Interviewer: The target is the stress-response A/B barrel domain-containing protein.

Target sequence: MIRHLGGFKFKDETTPEQIRYCFSELRAMVGQLPGLLKIEHGPHKSDEGLDEGLEHVFCMTFDSFESRDAYLPHPIHMERVELFGLYLERAIVLDFEPTPECTAAL

Starting minibinder: GSASSAARRARLERQLADLERAAERLVELYEKYRGKYPGEEAETGRESFERRLAFIRDEADVVRQELARQ

Structure prediction before any mutation:
């Protein structure tokens, strides 16, 4: 499974209501894109200071790199790019595939 | 002051321009999508598109009203 994850910094003038709406539309993609299994997001909660000023975190789980590749140009995703683009100052996105040899768990 | 008022007006004008461009882009994306995926999925997509477009247009109306007060 693939993780498509990152963080957002919203513009100073963006309101909590606008942020809430943006994430409601992000979540609404679940069930509309083949291979998109899960979306998680939340406010950044750490005083460690290694966050580059990002304030919200998201993680999308795809069943394959092929599904992730199909998502990027998909109109459903591009509509959210336009919406978020109104309110974002900056975003960082990283992708990886957790493998058994790169995993340790209880 | 006058410099602070000018900065505020410039910010509002930029916000409005961004909102208007986003609405245009959403219409373009929807027209491409609707033509390629007819049927039940197209109806759900239409409702979703209308929801997002309405939000952006309402946001633009708020900014227009604020600009009119300047």
């Amino acid at each position: 499974m693939i993780r498509h994850l990152g963080g957002f910094k919203f513009k100073d003038e963006t309101t909590p209501e606008q942020i809430r709406y943006c994430f409601s539309e992000l979540r609404a993609m679940v069930g509309q894109l083949p291979g998109l299994l899960k979306i998680e997001h939340g406010p950044h909660k750490s005083d460690e200071g290694l966050d580059e000023g990002l304030e919200h975190v998201f993680c999308m789980t795809f069943d394959s790199f092929e599904s992730r590749d199909a998502y990027l140009p998909h109109p459903i995703h591009m509509e959210r790019v336009e919406l978020f683009g109104l309110y974002l100052e900056r975003a960082i996105v990283l992708d990886f595939e957790p493998t058994p040899e790169c995993t340790a768990a209880l | 002051g006058s410099a602070s008022s000018a900065a505020r007006r410039a910010r509002l004008e930029r916000q409005l321009a961004d909102l208007e461009r986003a609405a245009e882009r959403l219409v373009e994306l929807y027209e491409k999508y609707r033509g390629k995926y007819p049927g039940e999925e197209a109806e759900t997509g239409r409702e979703s598109f209308e929801r997002r477009l309405a939000f952006i247009r309402d946001e633009a109306d708020v900014v227009r009203q604020e600009l009119a007060r300047q």

Designer: Every structure and every effect on binding described here is computed, not measured.

Interviewer: Up, down or flat: how does A22P affect predicted binding?

Designer: Down. A22, in the binder's first helix, rests against target L86. The proline has no steady contact, and the binder sits differently on the target. Proline lacks the backbone NH that a helix uses for hydrogen bonding, so it may distort this stretch. The starting design remains the running best.

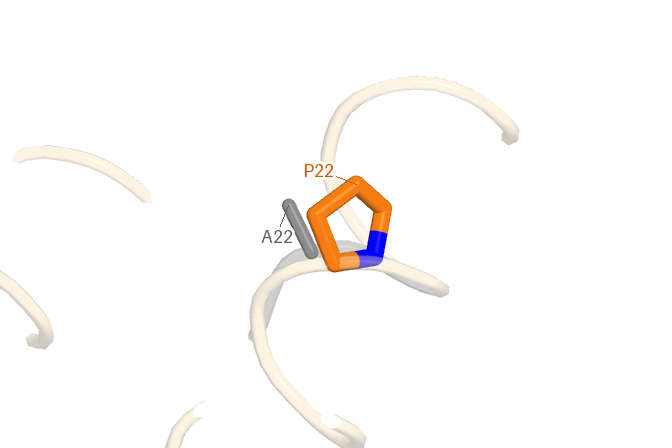
A22P with the old binder laid onto the new pose and no target residue near enough to draw; close-ups show old side chains in gray, new ones in orange and target residues in blue. Dashes in these pictures mark polar contacts in a single prediction; some don't hold up in repeat predictions, and the text doesn't count them.

Interviewer: How does the L29Q variant compare with the running best in predicted affinity?

Designer: It falls far short and is dropped. L29, also in the first helix, lies against target M78 and E79, whereas the glutamine variant cannot be placed reliably on the target. A polar amide probably suits the greasy surface of M78 poorly.

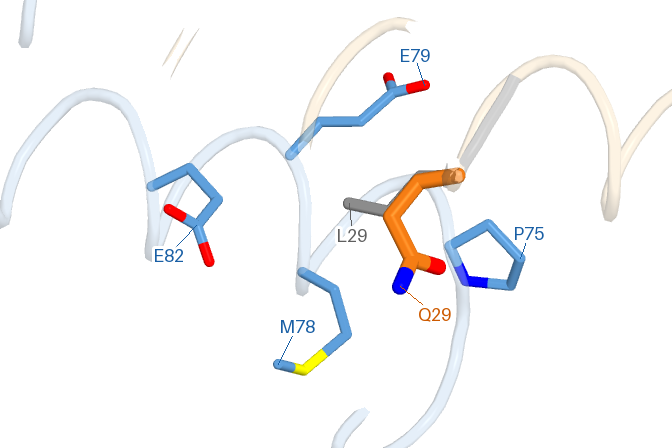
L29Q overlaid on the earlier pose, with target P75, M78, E79 and E82.

Interviewer: What is the impact of E59W on binding strength?

Designer: Modelled binding strength decreases sharply, so the glutamate stays. From the binder's second helix, E59 hydrogen-bonds to target Q18 and Y87. With tryptophan, no dependable binding arrangement emerges. Its bulky ring cannot accept hydrogen bonds as a carboxylate does, which may explain the loss.

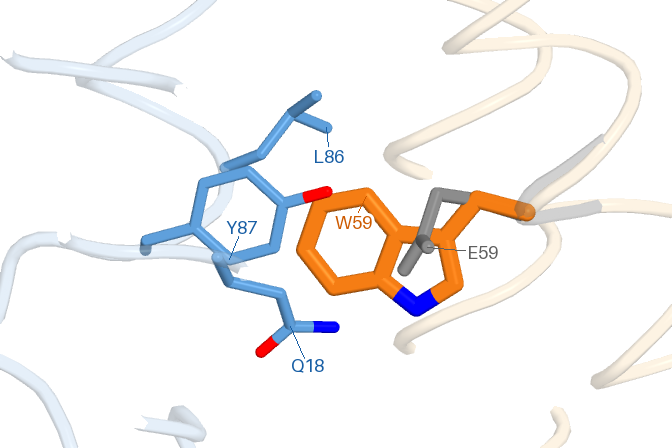
E59W overlaid on the earlier pose, with target Q18, L86 and Y87.

Interviewer: Is binding impaired by R52S?

Designer: Not at all; it is predicted to be enhanced. R52, in the second helix, forms salt bridges with target E25 and E79 but also brings its positive charge near target R80. Serine only grazes target Y21, E25 and E79, while binder S48 gains hydrogen bonds to target E79 and R80. Those bonds and the relief from repulsion may outweigh the lost salt bridges. R52S is carried forward.

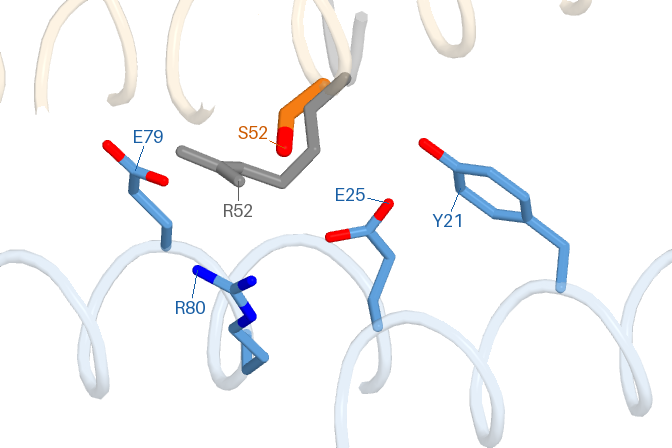
R52S with target Y21, E25, E79 and R80.

Interviewer: Is the K32G variant predicted to bind more strongly?

Designer: Yes, it appears to, and it becomes the running best. Neither lysine nor glycine at this first-helix position keeps a steady contact with the target, so the contacts do not explain the gain.

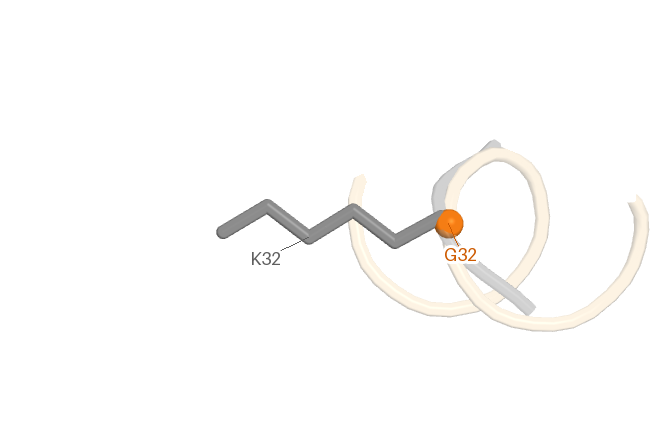
K32G, with no target residue near enough to draw.

Interviewer: Up, down or flat for L29M+S48A+S52D+E59K?

Designer: Far down in the prediction, and none is kept. In the running best, L29 touches target M78, S48 hydrogen-bonds to target E79 and R80, S52 now bonds to target E79, and E59 bonds to target Q18 and Y87. The variant has no convincing placement. Removing the hydroxyl at 48 and reversing the charge at 59 are plausible causes, but the four mutations cannot be separated.

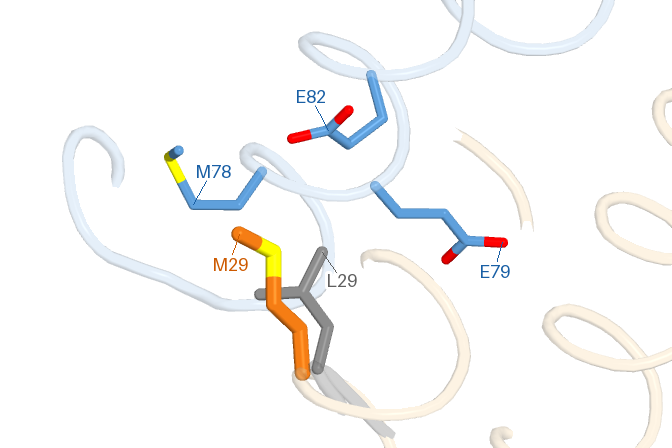
L29M overlaid on the earlier pose, with target M78, E79 and E82.

Interviewer: How does V62I compare with the running best?

Designer: Its computed affinity matches closely. Neither valine nor the slightly larger isoleucine at this second-helix position engages the target consistently, which fits a neutral result. Valine stays.

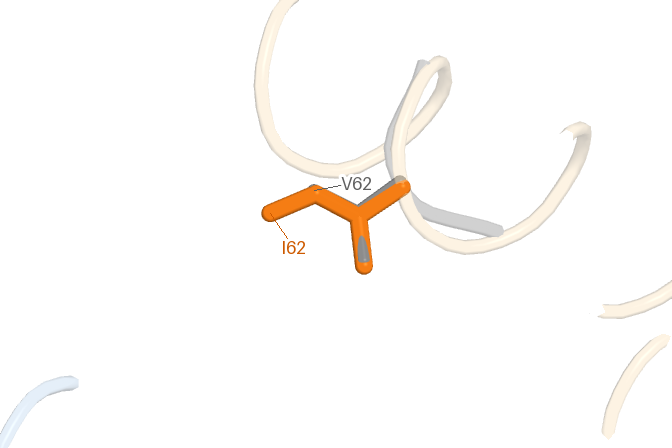
V62I, with no target residue near enough to draw.

Interviewer: What does F55R do to binding strength?

Designer: Predicted strength decreases. F55, in the second helix, nestles against target Y21, L83 and Y87. Arginine still touches Y21 and finds a salt bridge with target E17, but gives up L83 and Y87. Binder R51 also stops packing against target E25, and binder E59 loses its bond to target Q18. The new charge pair seems a poor trade for covering a hydrophobic patch, and F55 stays.

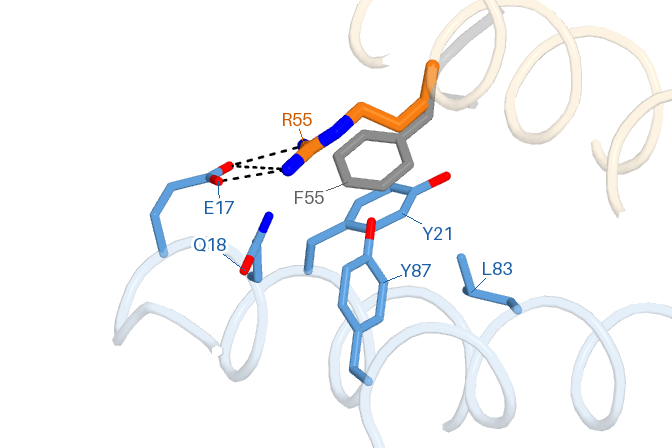
F55R with target E17, Q18, Y21, L83 and Y87.

Interviewer: Is binding impaired by Q15L+L19V+R25K+L29F?

Designer: Yes, severely, according to the prediction. Along the binder's first helix, Q15 brushes target E13, L19 meets target L86, R25 forms a salt bridge with target E82, and L29 meets target M78. The variant finds no reliable fit and is set aside. Valine may reach too little or phenylalanine may crowd its site, but no single mutation can be blamed.

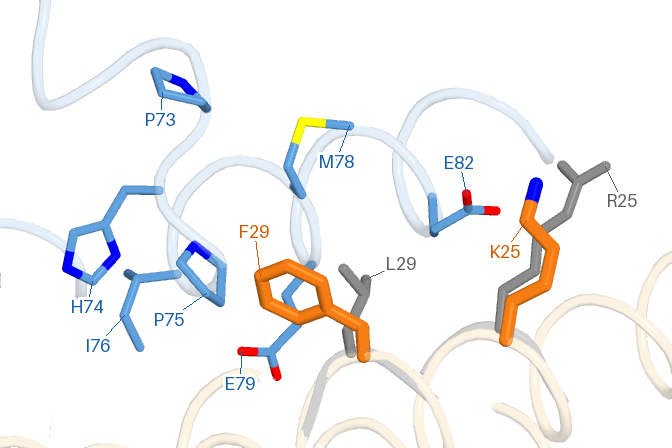
L29F and R25K overlaid on the earlier pose, with target residues including P75, M78, E79 and E82.

Interviewer: Is the E59R variant expected to bind more strongly?

Designer: No, it appears to bind far more weakly, and is discarded. Glutamate bonds to target Q18 and Y87, while arginine leaves the binder's position uncertain. Like tryptophan, arginine is larger and donates hydrogen bonds, so both results suggest that this site prefers an acceptor of glutamate's size.

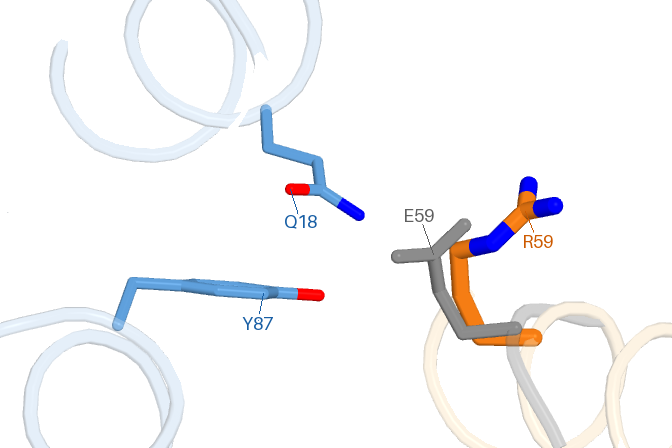
E59R with target Q18 and Y87.

Interviewer: Up, down or flat: where does L29A take predicted binding?

Designer: Down, by a lot. Alanine loses leucine's contact with target M78, and binder S52 loses both its hydrogen bond and its packing with target E79. Together with L29Q, this suggests that position 29 needs reach as well as hydrophobic character. Leucine is retained.

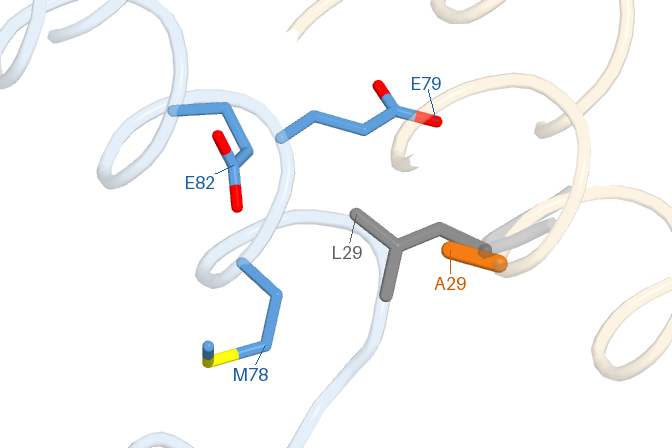
L29A with target M78, E79 and E82.

Interviewer: How does K36T+E41M+T44I+S52D compare with the running best?

Designer: It outperforms it in predicted affinity, and all four are carried forward. Binder position 36, in the loop, has no steady contact either way. In the second helix, M41 grazes target Q32 where glutamate has no lasting contact, and I44 packs against Q32, which threonine only brushes. D52 trades serine's hydrogen bond to target E79 for one to target Y21, and lies against target E25 and E79 despite their like charge. The added packing and new bond may offset that repulsion, though no mutation earns the credit alone.

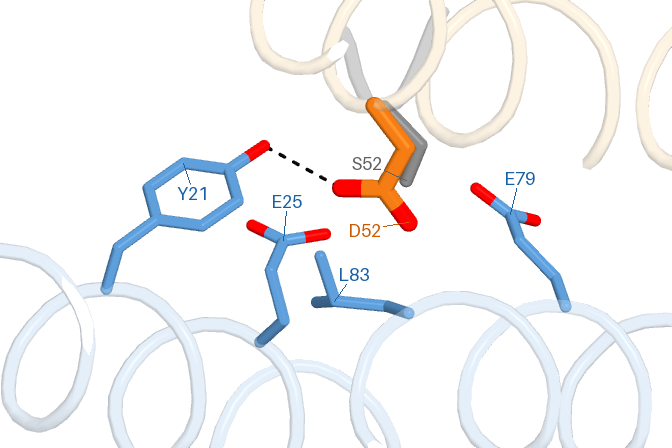
S52D with target Y21, E25, E79 and L83.

Interviewer: What is the impact of L26M+Y33M+R51A+F55L?

Designer: Computed binding strength drops steeply, so the running best stands. There, L26 lies against target E79 and E82, Y33 against target P75, and F55 against target Y21, L83 and Y87. Binder R51, though near the positive target R80, has a salt bridge with target E25 and a backbone hydrogen bond with target Y21. The variant gives no trustworthy complex. Losing two aromatic rings and a salt bridge together may be too much, but their shares are unknown.

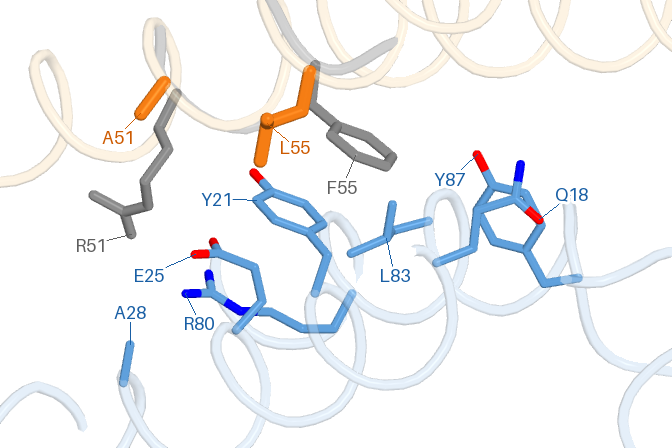
F55L and R51A overlaid on the earlier pose, with target residues including Y21, E25, L83 and Y87.

Interviewer: Is binding impaired by L29Q+R51N+F55V+E59D?

Designer: Yes, it is predicted to be heavily impaired, and the set is dropped. Binder L29 now touches target P75, M78 and E79, while binder R51, F55 and E59 have the partners already described. The variant cannot be positioned with confidence. L29Q is very damaging alone in the starting design, and the other three mutations all shorten contacting side chains, so several causes are possible.

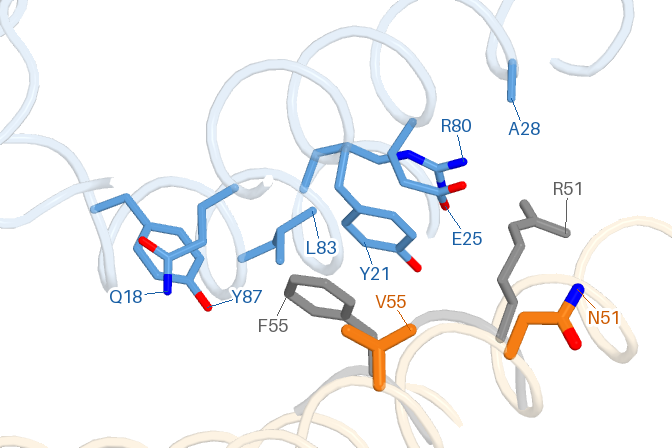
R51N and F55V overlaid on the earlier pose, with target residues including Y21, E25, L83 and Y87.

Interviewer: On the current running best, is F55R predicted to bind more strongly?

Designer: No, it appears to bind far more weakly. Arginine again keeps target Y21 and exchanges target L83 and Y87 for a salt bridge with E17. Binder S48 gains a bond to target E25, and binder D52 settles against target Y21. However, binder L26 leaves target E79, and binder R51 loses its backbone bond with Y21 and its packing against E25. The new contacts apparently cannot make up for those lost, and phenylalanine stays.

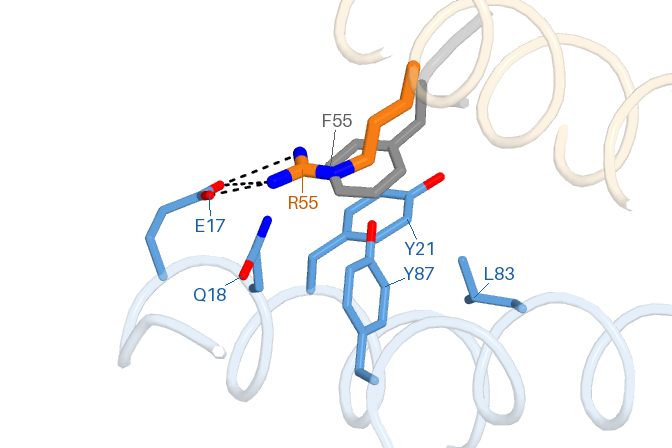
F55R with target E17, Q18, Y21, L83 and Y87.

Interviewer: Up, down or flat for Y37E?

Designer: Up, in the prediction, making it the running best. Y37, in the binder's loop, leans on target P75, whereas glutamate only skims target H74. Meanwhile binder F49 gains packing against target P75 and E79. The benefit may be indirect, with the tyrosine's removal letting F49 settle onto the target.

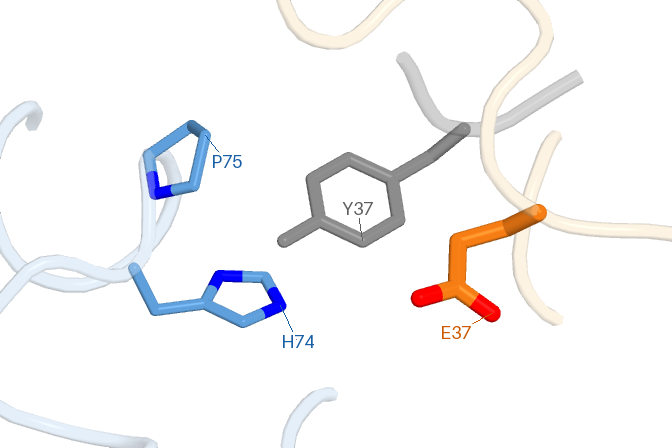
Y37E with target H74 and P75.

Interviewer: How does the S48Y variant compare with the running best?

Designer: Its modelled affinity falls far short, so serine stays. S48, in the second helix, hydrogen-bonds to target E79 and R80. Tyrosine instead lies against target A28 and Q32, and binder F49 loses its packing with target P75 and E79 along with its backbone bond to E79. The large ring probably prevents the close approach that serine allows.

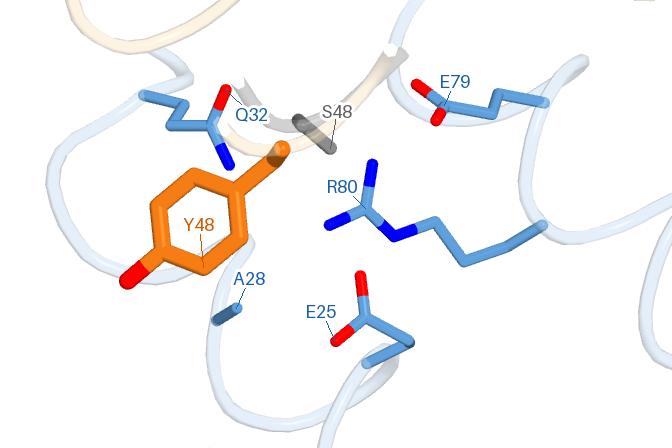
S48Y with target E25, A28, Q32, E79 and R80.

Interviewer: Which design is best overall?

Designer: The one carrying K32G+K36T+Y37E+E41M+T44I+R52D, with position 52 changed by way of serine. It is predicted to bind far better than the start, with a confidently modelled interface.

Final sequence: GSASSAARRARLERQLADLERAAERLVELYEGYRGTEPGEMAEIGRESFERDLAFIRDEADVVRQELARQ

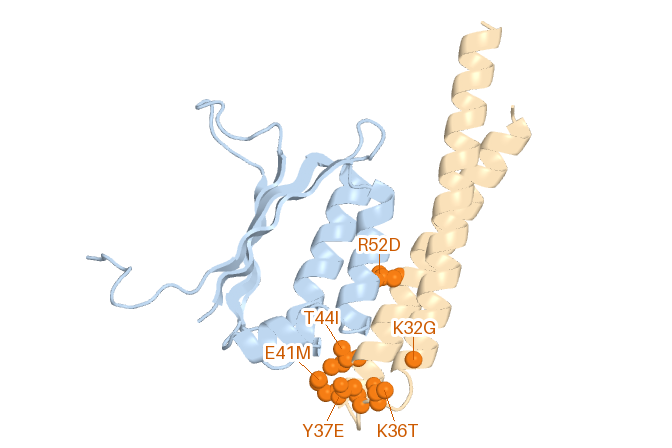
The whole final complex, with the target in pale blue, the binder in pale orange and side chains that differ from the start as orange spheres.

Interviewer: What does this target want from a binder?

Designer: The predictions favor two helices that combine hydrophobic packing with well-placed hydrogen bonds. Single mutations give the clearest support to a leucine-sized hydrophobe at 29 against target M78, phenylalanine at 55 against target Y21, L83 and Y87, glutamate at 59 for target Q18 and Y87, and a small serine at 48 for target E79 and R80.

Other positions are supported mainly by their modelled contacts. Binder L19, A22 and I56 cover target L86, binder R25 and R51 pair with target E82 and E25 respectively, and binder L26, Y33 and F49 pack along the target helix bearing P75 and E79. Binder M41 and I44 beside target Q32, and D52 bonded to target Y21, are favored only as part of a group.

The predictions prefer a short polar side chain to arginine at 52, and glutamate to tyrosine at 37, so giving up a contact can help when a neighbor gains others. They argue against proline at 22, a polar or tiny residue at 29, a bulky ring at 48, arginine at 55, and tryptophan or arginine at 59.